The target was a putative acyltransferase from Deinococcus: MLPVPTLPTDPRAQHLMNEQQRELRRLYNDEDSRTEPFDPQTLSGEGSLLLTIEEDGQLLACGALKKLDEESAEIKRMYTVPAARGRGMGRRILSALIEAGRQAGYARLVLETGNQQPEAVHLYEQAGFRRIPNYGYYQDMEDSLCYELRLR

The starting design was a 66-residue minibinder: MFFFKNPILYFKILVSIVKLIVEEEIEDGEIDEDDFEEEFEKGLEYMKKRFKENPEIFEELIKKIQ

This is the structural model for those sequences.
Amino acid sequence: MLPVPTLPTDPRAQHLMNEQQRELRRLYNDEDSRTEPFDPQTLSGEGSLLLTIEEDGQLLACGALKKLDEESAEIKRMYTVPAARGRGMGRRILSALIEAGRQAGYARLVLETGNQQPEAVHLYEQAGFRRIPNYGYYQDMEDSLCYELRLR
Amino acid sequence: MFFFKNPILYFKILVSIVKLIVEEEIEDGEIDEDDFEEEFEKGLEYMKKRFKENPEIFEELIKKIQ
């Protein structure tokens, strides 16, 4: 399945990311910013890229690259619907985002995931991401795990 | 959606993604190595179809190219 660019304002993409937020709310059982509804403006800036995988008109997986500065970008919004898990869609999305970051010339990619998301942790570690101290917004969040991939 | 000011870079990114995914499908045994060119062409055609159905993705790039 081929990851393709998708507008953050696409209603199907908004639905998919709102499903992600609903699942995160159940996993962490709280109302922190991790569980806020998706705002398309967060992915509308320069250097942002949203990718999705579609099958039979339905979006099944997504992930985004968001520029932080000239040297770095953040991977965000990684999600695969439960019914489509185990088919490698997350790996395809991640590989495509890493390639986009490499072609764009970033020195490094960073991301955050929750400590109750072991499949995500495994995915990132298998792609070569390494644990780093929590950064930015996540500095005081004990259940957040931050990772880095050096591209050069 | 993405916002890259360089339309050549955007095109290069998309082509690189198609190539990478086909290579991964070969590595996974989902397609035969001998079918690389055919599957790569299918991937490019799929990308082209997406742009026809969603031309706003390319609006800035189309303006710069023309």

The site included the target's N-terminal stretch, M1 to L7, a loop and strand from S44 to L49, and a helix running from the charged R91 and R92 past the small A96, A100 and A104. All structures and outcomes here were predicted by computer, and none was tested experimentally.

## Round 1: L14M and D28V

In the binder's first helix, L14 rested on target P5, and D28 formed salt bridges with target R91 and R92. With L14M and D28V, predicted binding was weaker. Methionine still reached P5, but valine made no lasting contact. Target R92 also lost binder E24 and E30 while gaining E25. Removing an acid beside two arginines may have hurt, though neither mutation was tested alone.

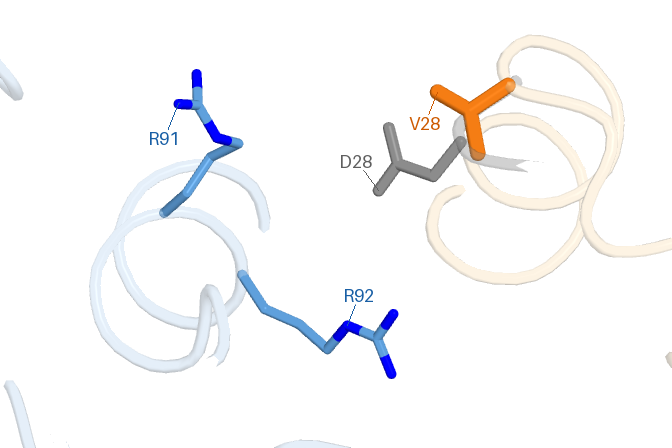
D28V beside target R91 and R92, with the old side chain gray, the new one orange and target residues blue. Throughout, dashed lines are the polar contacts of just the one model drawn; the description keeps to bonds found in a majority of the models.

## Round 2: M1H and I13M

Binder M1 touched target L7, while I13, in the first helix, met target A100 and Q103. Together, M1H and I13M were predicted to stabilize the complex, and both entered the running best. Histidine only grazed target S44 and G45, whereas M13 kept the old contacts and added target L49. Its longer, flexible chain may have filled that hydrophobic patch better, but the credit belonged to the pair.

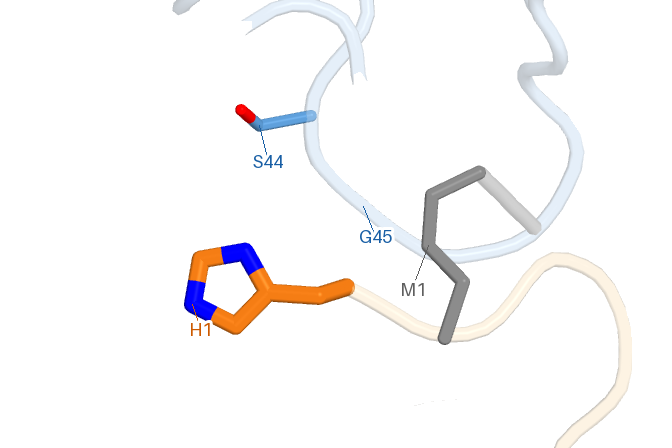
M1H near target S44 and G45, with the old binder overlaid on the new pose.

## Round 3: M47E and I57V

M47, in the binder's second helix, covered target L2, V4 and P5; I57, in the third, brushed P5. M47E with I57V was predicted to be severely damaging, and no reliable binding arrangement emerged. Placing a charge against three nonpolar residues seemed the likelier cause.

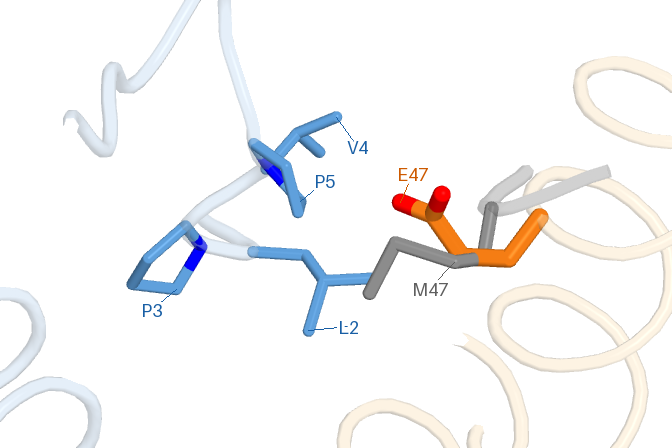
M47E by target L2, P3, V4 and P5, with the variant overlaid on the earlier pose.

## Round 4: K5S

Binder K5, in the opening loop, formed a salt bridge with target E46. K5S left predicted affinity about level, and the lysine stayed. Serine hydrogen-bonded to the same glutamate, suggesting that a neutral polar partner sufficed.

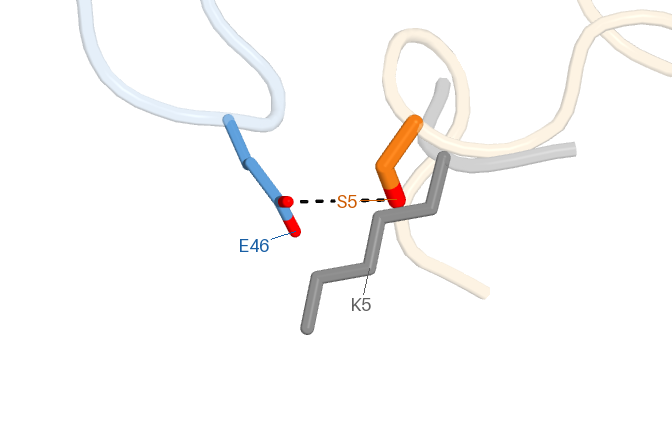
K5S beside target E46.

## Round 5: I21L and E25R

In the binder's first helix, I21 lay against target L2, P3 and R92, and E25 hydrogen-bonded to the backbone of target M1. I21L with E25R was predicted to be tolerated, but was not kept. Leucine, similar in size, preserved all three contacts, while arginine found no regular partner. Binder E24 and D28 lost their bridges to target R92, so those particular links appeared dispensable.

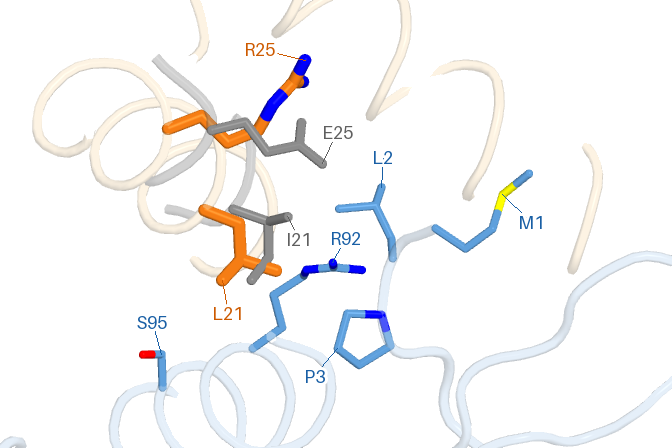
I21L and E25R among target M1, L2, P3, R92 and S95.

## Round 6: S16D

Midway along the first helix, binder S16 touched target E99 and hydrogen-bonded to target Q103. Predicted binding hardly moved with S16D, and serine remained. Aspartate kept the hydrogen bond, which perhaps offset its like charge near E99.

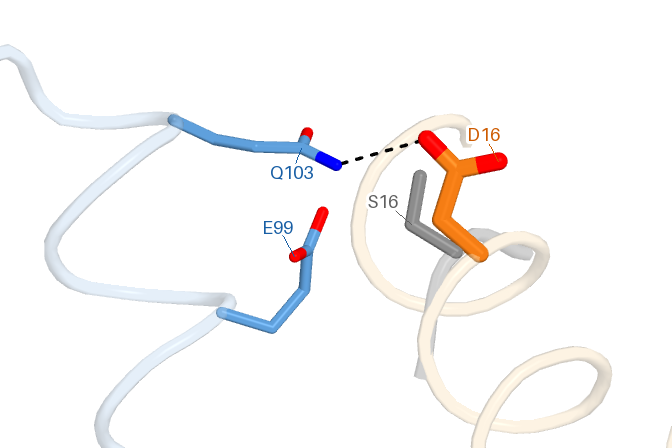
S16D next to target E99 and Q103.

## Round 7: F3R and I17M

Binder F3 nestled among target G47, S48, L49, L65, A100 and A104, with a backbone hydrogen bond to G47. Binder I17 contacted target A96 and E99. After F3R and I17M, predicted affinity fell. Arginine left most of that pocket for a salt bridge with target E70, near the like-charged target K67, while methionine added target L51. The new polar contacts probably could not replace a buried ring, although I17M may have contributed.

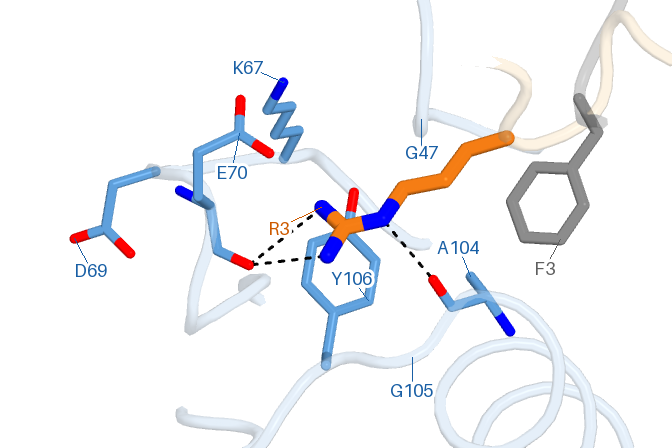
F3R near target G47, K67, E70, A104 and Y106, with the old binder overlaid on the new pose.

## Round 8: E25R and R50M

Binder E25 bonded to the backbone of target M1. Binder R50, in the second helix, touched target V4 and bridged to target E54, but sat near target R12. E25R with R50M made little difference to predicted binding, and neither was retained. R25 skimmed target R92, and M50 kept only V4. Losing an attraction and a repulsion together may have evened out.

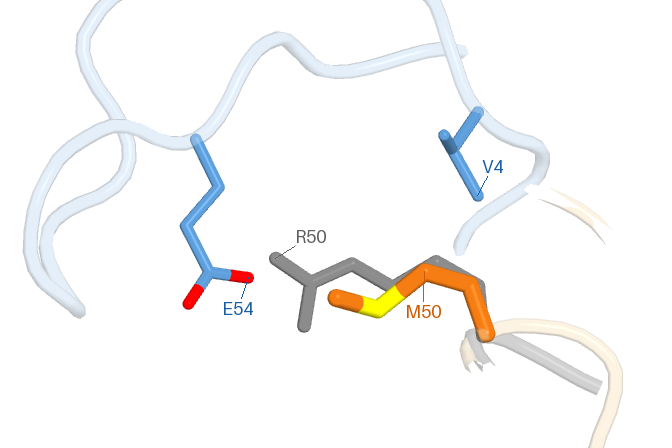
R50M with target V4 and E54.

## Round 9: E56D

E56, in the binder's third helix, made glancing contact with target L7. E56D was predicted to be neutral and was set aside. The shorter acid had no persistent partner, but there had apparently been little to lose.

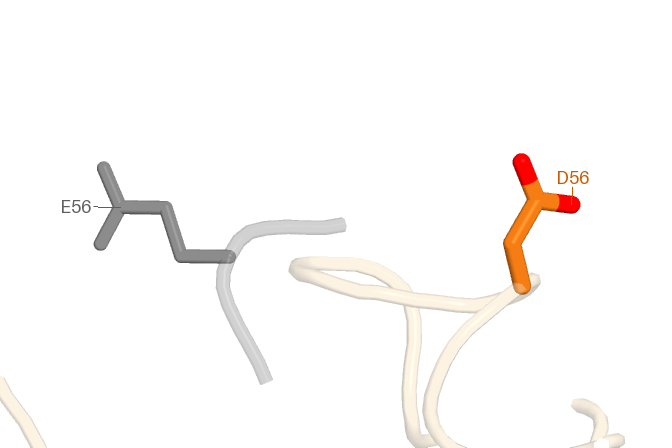
E56D, with the old binder overlaid on the new pose and no target residue close enough to draw.

## Round 10: F2K

Binder F2 lightly brushed the target loop G45, E46 and G47. With F2K, predicted affinity was essentially unchanged, so the running best stood. Lysine made the same faint contacts, suggesting that this ring mattered little to the interface.

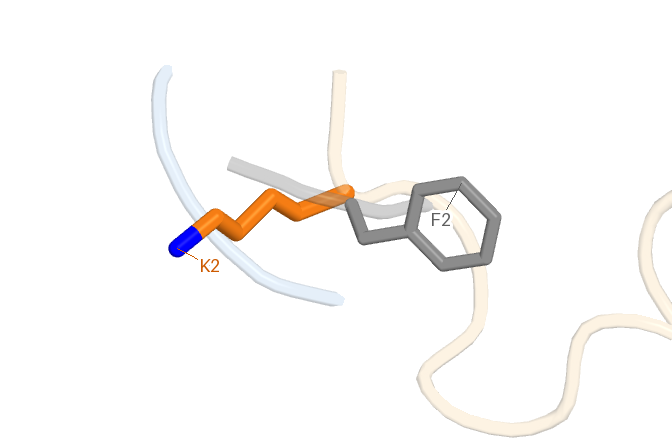
F2K, with no target residue close enough to draw.

## Round 11: I17F and L20F

Binder I17 faced target A96 and E99, and binder L20, one turn along, faced target S95 and E99. I17F with L20F was predicted to destabilize the complex greatly. The variant could not be placed with confidence; two rigid rings may have been too bulky between closely fitted helices.

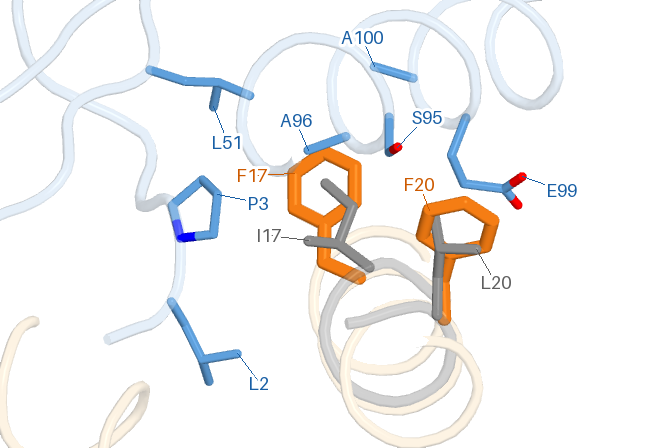
I17F and L20F near target L2, P3, L51, S95, A96, E99 and A100.

## Round 12: R50H

Binder R50 still lay on target V4, between the attraction of target E54 and the repulsion of target R12. R50H made predicted binding stronger and joined the running best. Histidine kept V4, shed both charge interactions and hydrogen-bonded to the backbone of target P5. Since methionine had also removed the charge without a gain, albeit alongside E25R, that bond from a compact ring may have made the difference. Elsewhere, binder I57 settled against target P5 and binder H1 reached target E70, while binder F3 lost its backbone bond.

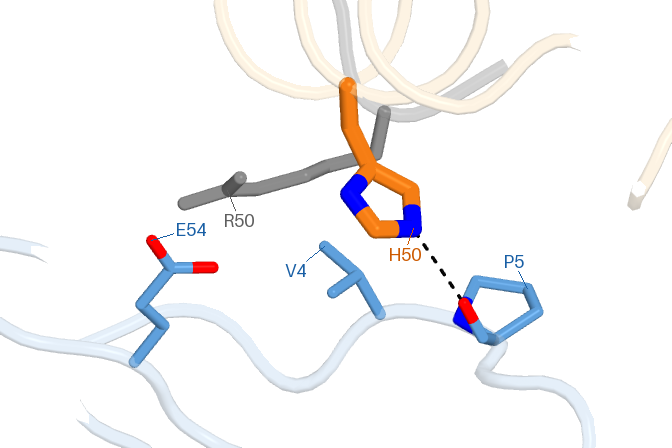
R50H among target V4, P5 and E54.

## Round 13: I17N and I21Y

Binder I17 met target A96 and E99, and binder I21 met target L2, P3 and R92. Predicted affinity dropped with I17N and I21Y. Asparagine retained only A96; tyrosine lost P3 but hydrogen-bonded to the backbone of target M1. Both plausibly fitted these largely nonpolar spots less well than isoleucine.

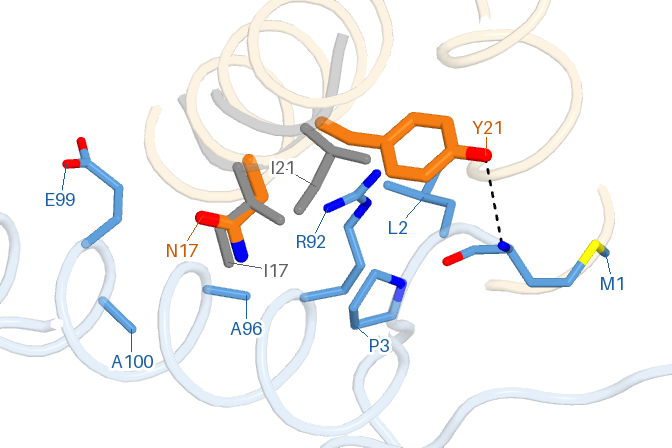
I21Y and I17N with target M1, L2, P3, R92, A96, E99 and A100.

## Round 14: I17L and V18M

Next to binder I17, with its contacts to target A96 and E99, binder V18 touched target L2. Combining I17L and V18M left predicted binding far weaker, with no trustworthy placement. Both side chains remained hydrophobic, so shape was the suspect, though there were no contacts to confirm it.

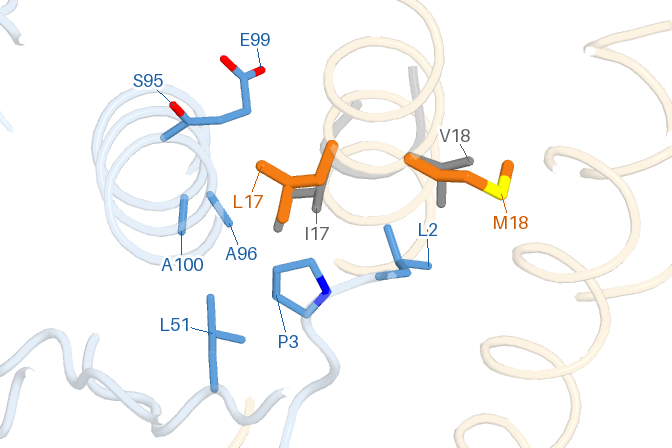
I17L and V18M near target L2, P3, L51, S95, A96, E99 and A100.

## Round 15: I17L and D28Q

Here I17L, again opposite target A96 and E99, accompanied D28Q, at the acid that bridged target R91 and R92. The pair was predicted to be damaging. Leucine kept both contacts, but glutamine only grazed R91. As in round 1, losing the negative charge may have been costly. The milder setback also suggested that V18M had contributed in round 14.

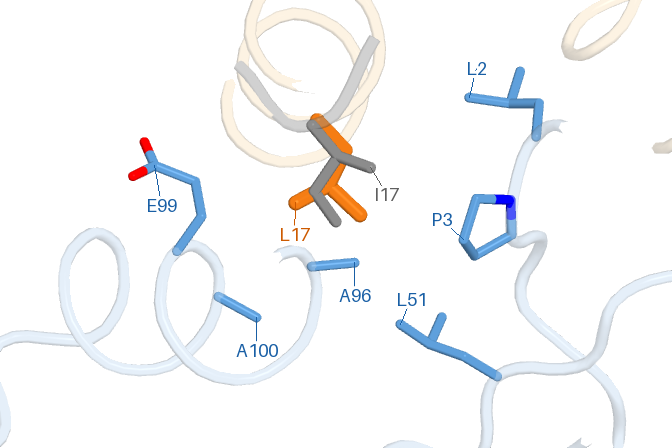
I17L near target L2, P3, L51, A96, E99 and A100.

## Round 16: I21Y

Binder I21 fitted against target L2, P3 and R92. On its own, I21Y was predicted to destabilize the complex. Tyrosine exchanged P3 for target M1, and binder I17 lost target E99. Given that leucine had been tolerated, the larger ring probably disturbed the helix's fit.

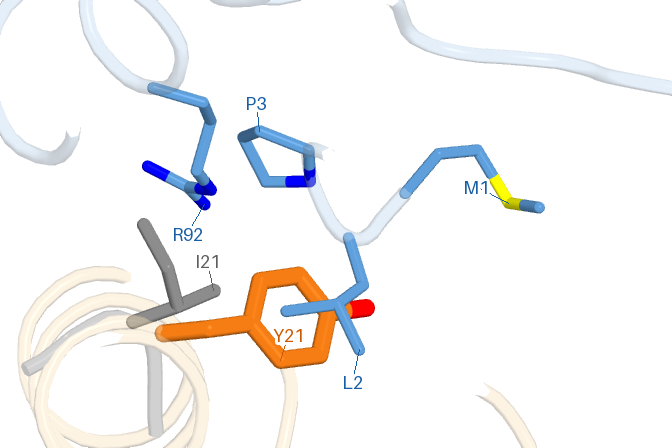
I21Y among target M1, L2, P3 and R92.

## What the predictions favored

The overall best came from round 12. It carried M1H, I13M and R50H, and its predicted binding was stronger than the starting design's: HFFFKNPILYFKMLVSIVKLIVEEEIEDGEIDEDDFEEEFEKGLEYMKKHFKENPEIFEELIKKIQ

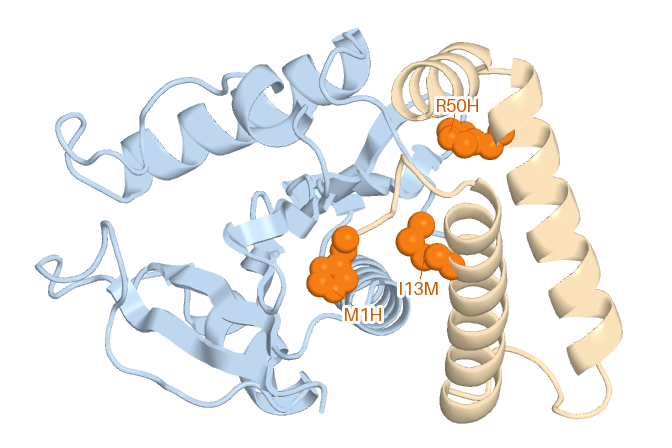
The final complex, with the target pale blue, the binder pale orange and the changed side chains as orange spheres.

The predictions favored a hydrophobic core with polar edges, although paired mutations left many individual roles uncertain. On the binder, that meant a ring at F3 for the pocket around target L49 and L65, methionine at 13, and aliphatic side chains at 17, 20 and 21 along the target helix. Binder V18 and M47 supplied nonpolar cover for the target's N-terminal stretch, H50 bonded to its backbone, and an acid at 28 suited target R91 and R92.

Binder positions 2, 5, 16, 25 and 56 accepted the substitutions tried. The changes to avoid were charges at 3 or 47, bulky rings at 17, 20 or 21, and a longer chain at 18. Every variant that replaced I17 had weaker predicted binding, so isoleucine remained the safest choice there.